Scientist: The target is an archaeal adenylyl-sulfate kinase: MLILICGLPATGKSTVARRLSKALGAEVLRTDIVRREIIDAPSYTEEEKALIYRVVFLMARYLIKNDVNVIIDGTFYRDSLRKQAQEIAGKQGKRFFLVETRCPEDIVLKRLEKRKKNLRSPSDADVDVYYKIKGLFEPIEEDHLIIDTGWNIKEGVKELVKKIKA

The starting minibinder is: QNPFTLEDFKESLEEYQEYAEKYEEKEEYYEENGENDSELKAELDEAYEEYEDAEMEFDLAYDYFKDNGLFDEFLLQ

In silico complex, binder last:
């Protein structure tokens, strides 16, 4: 199966991906890790982003073709990219799930403020990036799975797993 | 329903402590062995992200217990 996780910065995508991976026996492909492995000096141009998505989708396609469960972890605010992931699974005759992480904005802002004060944090996400992505995030029109990471994420992931295995 | 049980709180604390220990061990190893090693740096950054995620889950459980006055029962155990 192929699972695409999408959501705004600091909405707990990595936490959900990690817990789903453990519960389902799935491999996690993180777009930020793939970029780091391929690009020595990231420029984040549209051409570079397009290349990274192509590599991630190529990896996902070959893994699911070989009966490996895959989770793609990234923001995926463009509907066209979400649809490409769905098409990849459909062409392989594999199940597809779109999982949107949501978190109350006040909780997100607390997380971002705490990270800003922490000089060790490797994340470069901040309040400005959060609102930029929020303004760019294209609506999800199809039925999909939603998890609220402002609550008990462990319980929320159990509910996702039940729906996925149903 | 109650979104956090006492067991949920204890588990989140244990995971937070476990990931904190893992991060401290990787940080110490990196300081001794990892200067200019990009792969070890990436492993250290990943361990820190896991620790931050565990802390975030613990903070949710802690804030729930605090905001709902549940620590009085916890303290009686």
């Amino acid at each position: 199966m192929l699972i695409l996780i999408c959501g705004l910065p600091a909405t707990g995508k990595s936490t959900v991906a990690r817990r789903l991976s453990k519960a389902l026996g799935a491999e996690v492909l993180r777009t930020d890790i793939v970029r780091r492995e391929i690009i020595d000096a990231p420029s984040y141009t549209e051409e570079e982003k397009a290349l990274i998505y192509r590599v991630v989708f190529l990896m996902a396609r070959y893994l699911i073709k070989n009966d490996v469960n895959v989770i793609i972890d990234g923001t995926f605010y463009r509907d066209s990219l979400r649809k490409q992931a769905q098409e990849i699974a459909g062409k392989q005759g594999k199940r597809f799930f779109l999982v949107e992480t949501r978190c109350p904005e006040d909780i997100v802002l607390k997380r971002l403020e705490k990270r800003k004060k922490n000089l060790r944090s490797p994340s470069d996400a901040d309040v400005d990036v959060y609102y930029k992505i929020k303004g760019l995030f294209e609506p999800i029109e199809e039925d999909h799975l939603i998890i609220d990471t402002g609550w008990n994420i462990k319980e929320g992931v159990k509910e996702l797993v039940k729906k996925i295995k149903a | 329903q109650n979104p956090f049980t006492l067991e949920d709180f204890k588990e989140s604390l244990e995971e937070y402590q476990e990931y904190a220990e893992k991060y401290e061990e990787k940080e110490e190893y990196y300081e001794e062995n990892g200067e200019n090693d990009s792969e070890l740096k990436a492993e250290l950054d990943e361990a820190y992200e896991e620790y931050e995620d565990a802390e975030m889950e613990f903070d949710l459980a802690y804030d729930y217990f605090k905001d709902n006055g549940l620590f009085d029962e916890f303290l009686l155990q």

Where does it sit?

Colleague: Its first two helices lie across a basic surface that includes target R18, R19, R111, K114 and R120, while its N-terminal loop rests against target W151 and N152. Every structure and binding effect here comes from prediction, with nothing measured.

Scientist: What does D45E+E50K do?

Colleague: The modelled interface deteriorates sharply, and no reliable pose remains. In the binder's second helix, D45 only grazed target P122, but E50 formed a salt bridge with target R18. A lysine facing that arginine is the likelier problem, though the mutations are not separated.

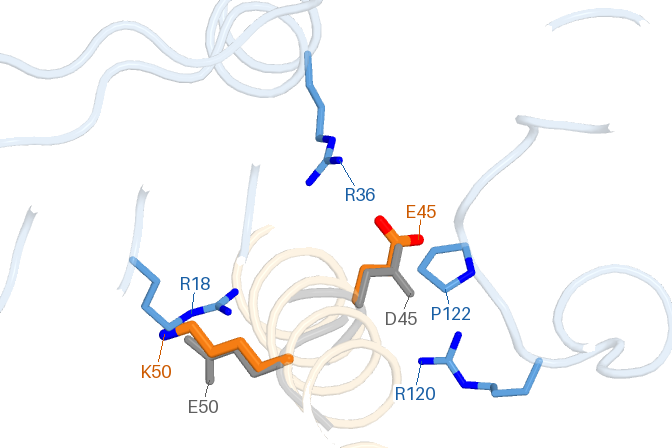
D45E+E50K laid onto the earlier pose near target R18, R36, R120 and P122, with old side chains gray, new ones orange and target residues blue. Here and below, any dashes link polar atoms that lie close in one sampled model; some don't hold up in repeat predictions, and the text doesn't count them.

Scientist: And E52L, in the same helix?

Colleague: The modelled interface deteriorates here, and the pose becomes uncertain. E52 hydrogen-bonded to target S121, which leucine's side chain cannot do. That loss may matter in this background.

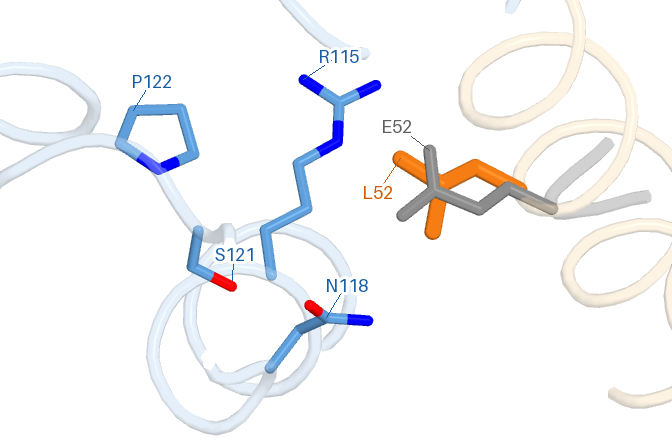
E52L beside target R115, N118, S121 and P122.

Scientist: What about N2K+S38K?

Colleague: This step improves the modelled interface and becomes the current lead. Neither original residue had a stable contact. Binder K2, in the opening loop, now brushes target W151, N152 and E155, while K38 in the second helix makes no lasting contact. Attraction to E155 might help, but such light contacts explain little.

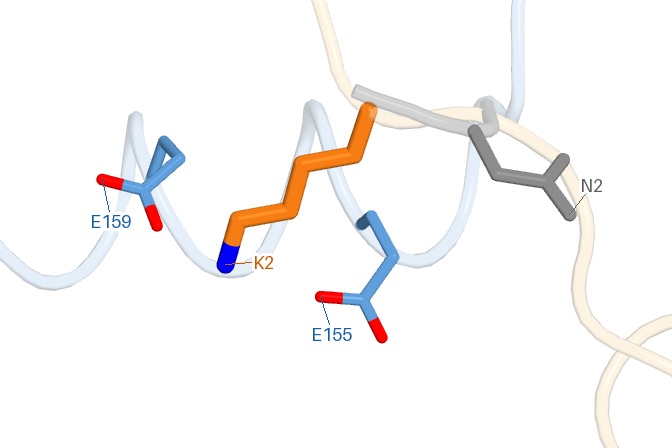
N2K near target E155 and E159, with the old binder laid onto the new pose.

Scientist: How does F4L+M56Q fare?

Colleague: There is a large deterioration in the modelled interface, with no trustworthy pose. Binder F4 lay against target W151 and N152, and M56, in the second helix, against target T15 and R111. Losing the ring or making position 56 polar could each disturb that packing.

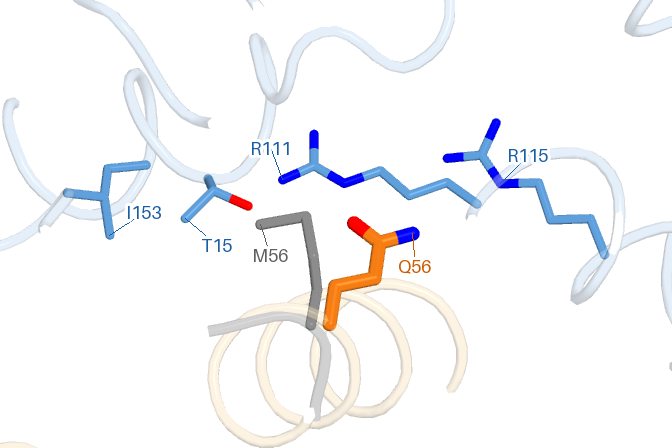
M56Q among target T15, R111, R115 and I153.

Scientist: Then F4M+E15R?

Colleague: The modelled interface deteriorates severely and cannot be placed with confidence. Methionine lacks the flat ring F4 presented to target W151. In the binder's first helix, E15 paired with target R19 and K154, both of which should repel arginine. Either mutation could be responsible.

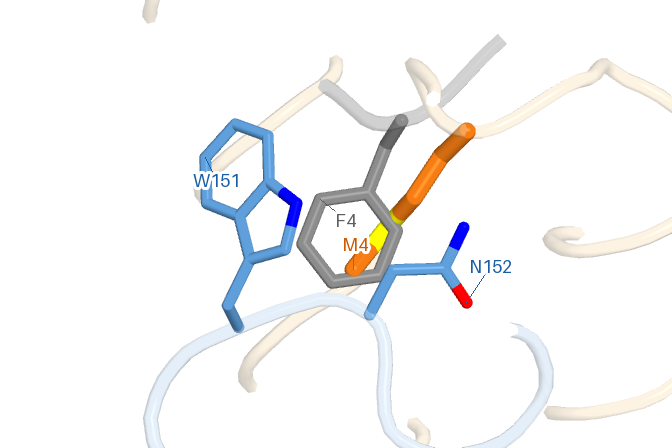
F4M beside target W151 and N152.

Scientist: And F4D+D63E?

Colleague: Again the modelled interface deteriorates greatly, leaving no dependable pose. Aspartate puts a charge where F4 covered target W151, while glutamate lengthens the second-helix acid that paired with target K110. Every F4 replacement so far loses heavily, suggesting the ring matters, but each comes with another mutation.

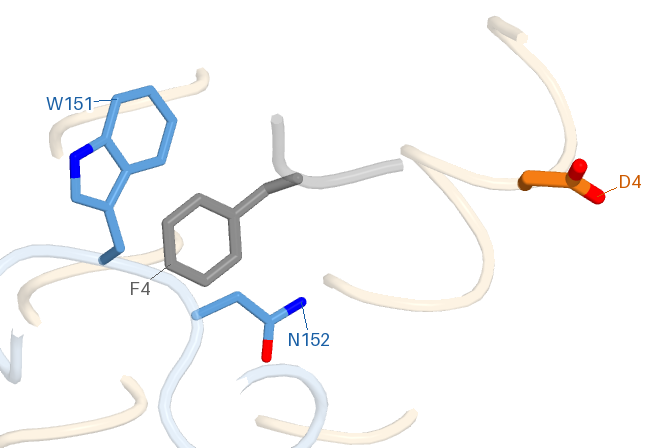
F4D laid onto the earlier pose beside target W151 and N152.

Scientist: What happens with E15R+K38R?

Colleague: A steep deterioration of the modelled interface follows. Binder R15 gives up the salt bridges to target R19 and K154 and sits near R19's like charge. The pose shifts, and binder D45 and Y48 lose target R120. Position 38 makes no stable contact with either side chain, so I suspect the charge reversal.

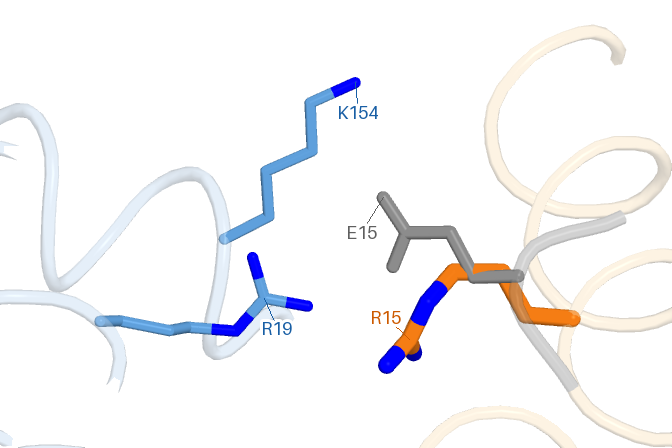
E15R facing target R19 and K154.

Scientist: What of D45I+E55K?

Colleague: With this pair, the modelled interface deteriorates. Binder I45 rests against target R36, but loses the salt bridge D45 makes to target R120 in the current lead. Further along the helix, K55 only skims target K114, formerly E55's partner. The new packing apparently cannot offset the lost charge pairs.

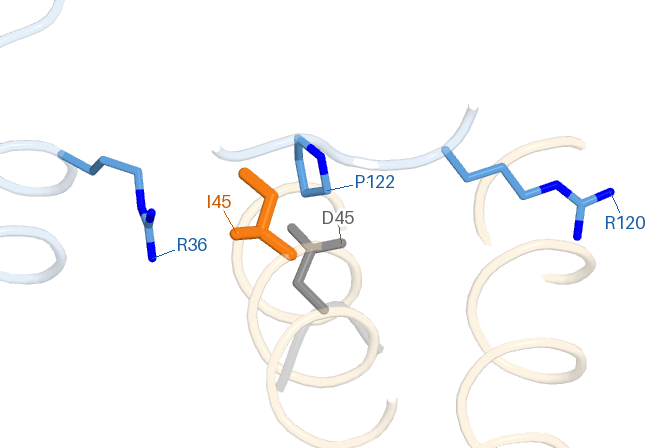
D45I near target R36, R120 and P122.

Scientist: And D53F+E57V?

Colleague: The modelled interface deteriorates by a wide margin. Midway along the second helix, D53 hydrogen-bonded to target S14 and T15 and paired with R18, while E57 paired with target R19. F53 instead lies against target T15, R19, I153 and K154, and V57 just reaches I153. This patch seems to prefer acids to hydrophobic bulk.

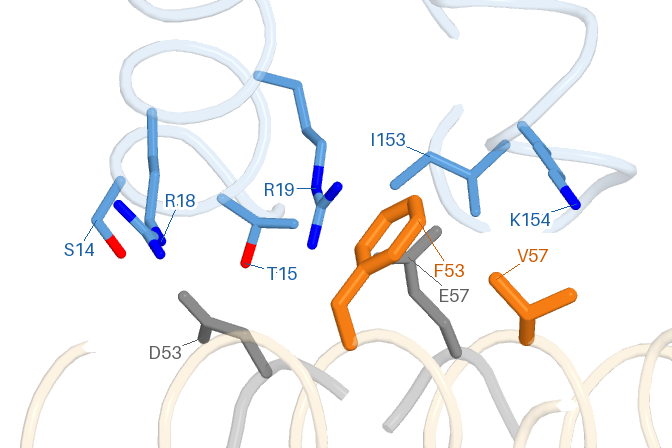
D53F+E57V near target S14, T15, R18, R19, I153 and K154.

Scientist: What does S12Y bring?

Colleague: It improves the modelled interface and joins the current lead. Serine, in the first helix, had no lasting contact. Tyrosine packs against target N152 and K154, and hydrogen-bonds to N152 and the backbone of I153 and K154. Its long ring and polar tip probably bridge a gap serine could not.

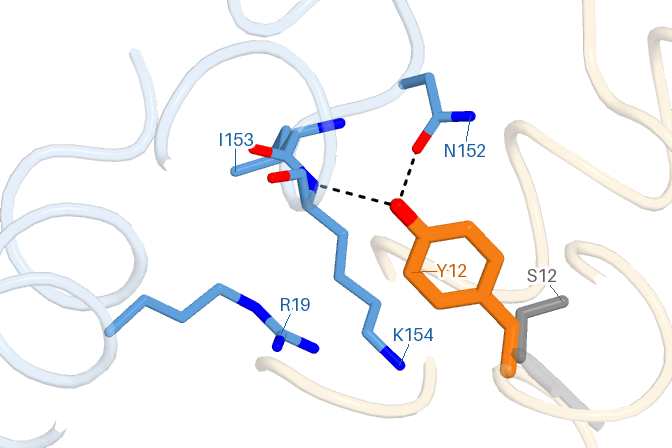
S12Y near target R19, N152, I153 and K154.

Scientist: How about A42I+E46I?

Colleague: The modelled interface improves, so both are carried forward. Neither second-helix position engaged the target before. Now I42 packs against target I33, R36 and E37, and I46 against I33, plausibly burying a nonpolar patch together. Binder K38 also reaches target R36 and E37, and binder Y19 hydrogen-bonds to target R18, although M56 leaves target T15.

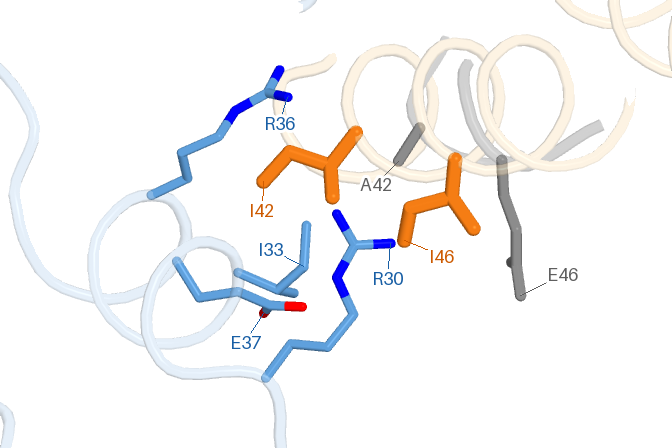
A42I+E46I near target R30, I33, R36 and E37.

Scientist: And E32K+F74L?

Colleague: The modelled interface is essentially unchanged, and the current lead stays. These positions, in the binder's first and third helices, make no stable target contact before or after, which probably explains the indifference.

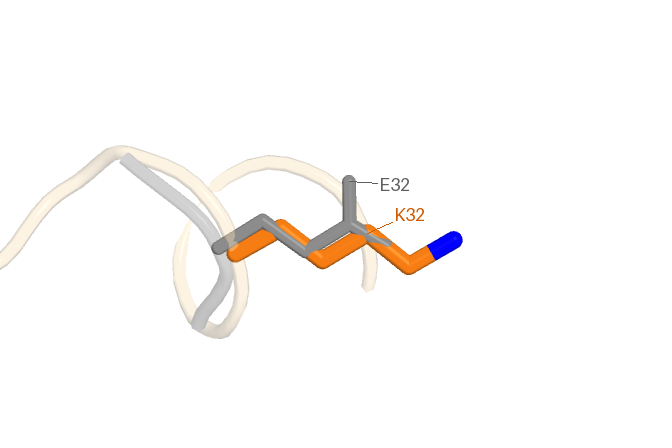
E32K, with no target residue close enough to draw.

Scientist: What about L6V?

Colleague: It leaves the modelled interface about level and is not kept. Neither side chain engages the target from this early spot in the first helix. Binder K2 settles against target E155, without evident benefit.

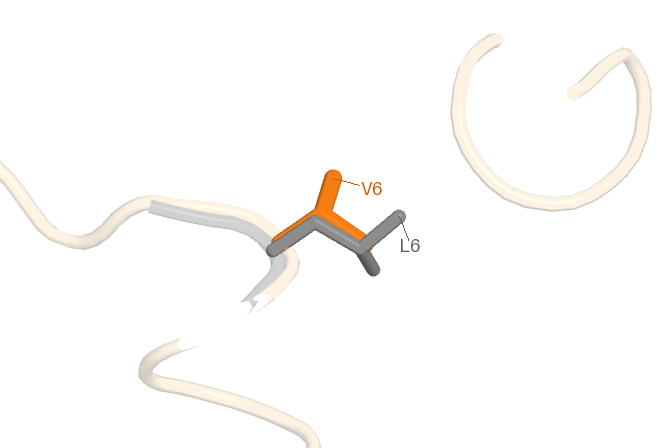
L6V, with no target residue near enough to show.

Scientist: What comes of E52L+M56D?

Colleague: The modelled interface holds roughly steady, so the current lead remains. L52 trades hydrogen bonds with target N118 and S121 for packing against R115. D56 loses methionine's contact with target I153 but forms salt bridges with R111, K114 and R115, as binder D59 lets go of K114. These bridges may compensate for E52L, which hurt alone, though the lead has also changed since then.

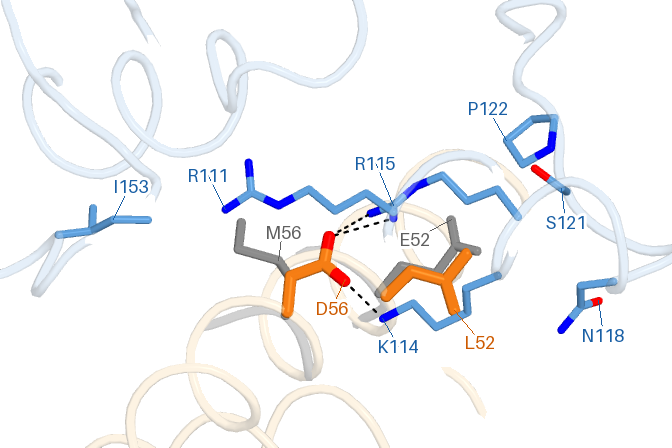
E52L+M56D near target R111, K114, R115, N118, S121 and I153.

Scientist: And E52K+L60D?

Colleague: This time the modelled interface deteriorates. K52 loses the glutamate's hydrogen bonds and only grazes target N118. D60, two turns along, swaps packing against target G150 for a salt bridge with R111. Binder Y23, Y48 and D53 each lose a hydrogen bond too. Lysine may suit these basic surroundings poorly, but either mutation could contribute.

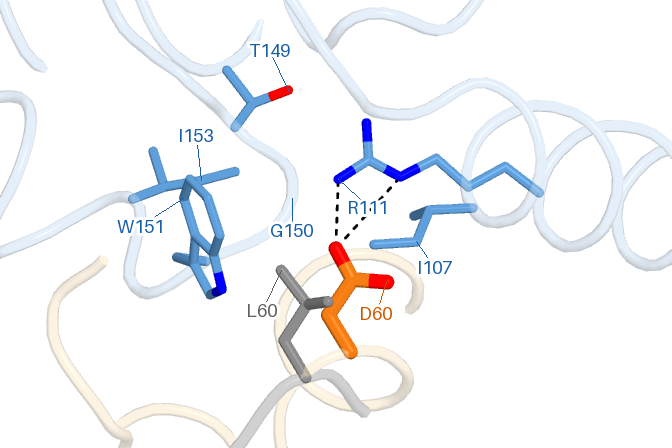
L60D near target I107, R111, G150, W151 and I153.

Scientist: What does Y23W+E27Q change?

Colleague: The modelled interface barely moves, and neither mutation is kept. In the first helix, W23 still lies against target R120 but lacks tyrosine's hydrogen bond, and Q27 retains only a light touch where E27 formed a salt bridge to it. Those bonds seem dispensable while a ring covers that arginine.

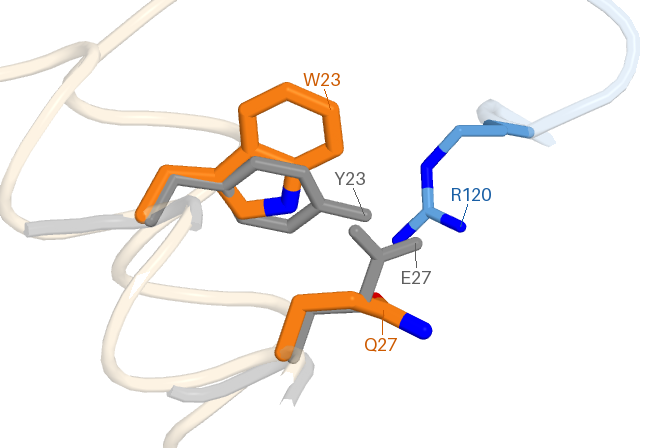
Y23W+E27Q beside target R120.

Scientist: Which design is best overall?

Colleague: The one carrying N2K+S12Y+S38K+A42I+E46I, whose modelled interface is confident and greatly improved over the start: QKPFTLEDFKEYLEEYQEYAEKYEEKEEYYEENGENDKELKIELDIAYEEYEDAEMEFDLAYDYFKDNGLFDEFLLQ

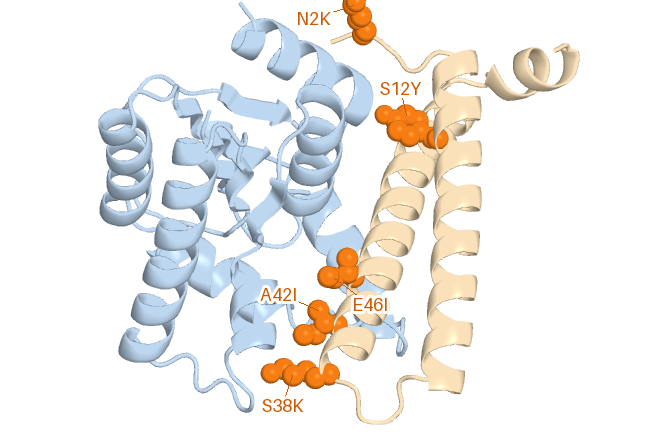
The final complex, with the target pale blue, the binder pale orange and side chains that differ from the start as orange spheres.

Scientist: So what does this target want from a binder?

Colleague: The predictions favor an acidic face: binder E15 and E57 toward target R19, E50 and D53 toward target R18, D45 toward target R36, and E55 toward target K114. Binder E52 and Y48 supply hydrogen bonds to the target's N118 loop. Position 56 takes methionine or, alongside L52, aspartate.

Around those charges, the predictions favor packing: binder F4 against target W151, tyrosine at 12 reaching target N152 through K154, isoleucines at 42 and 46 over target I33, and a ring at 23 against target R120. Only S12Y shows its benefit alone, and most other preferences are inferred from paired mutations. Avoid positive charges at binder 15, 50, 52 and 55, hydrophobic replacements at 53 and 57 together, and giving up the ring at 4.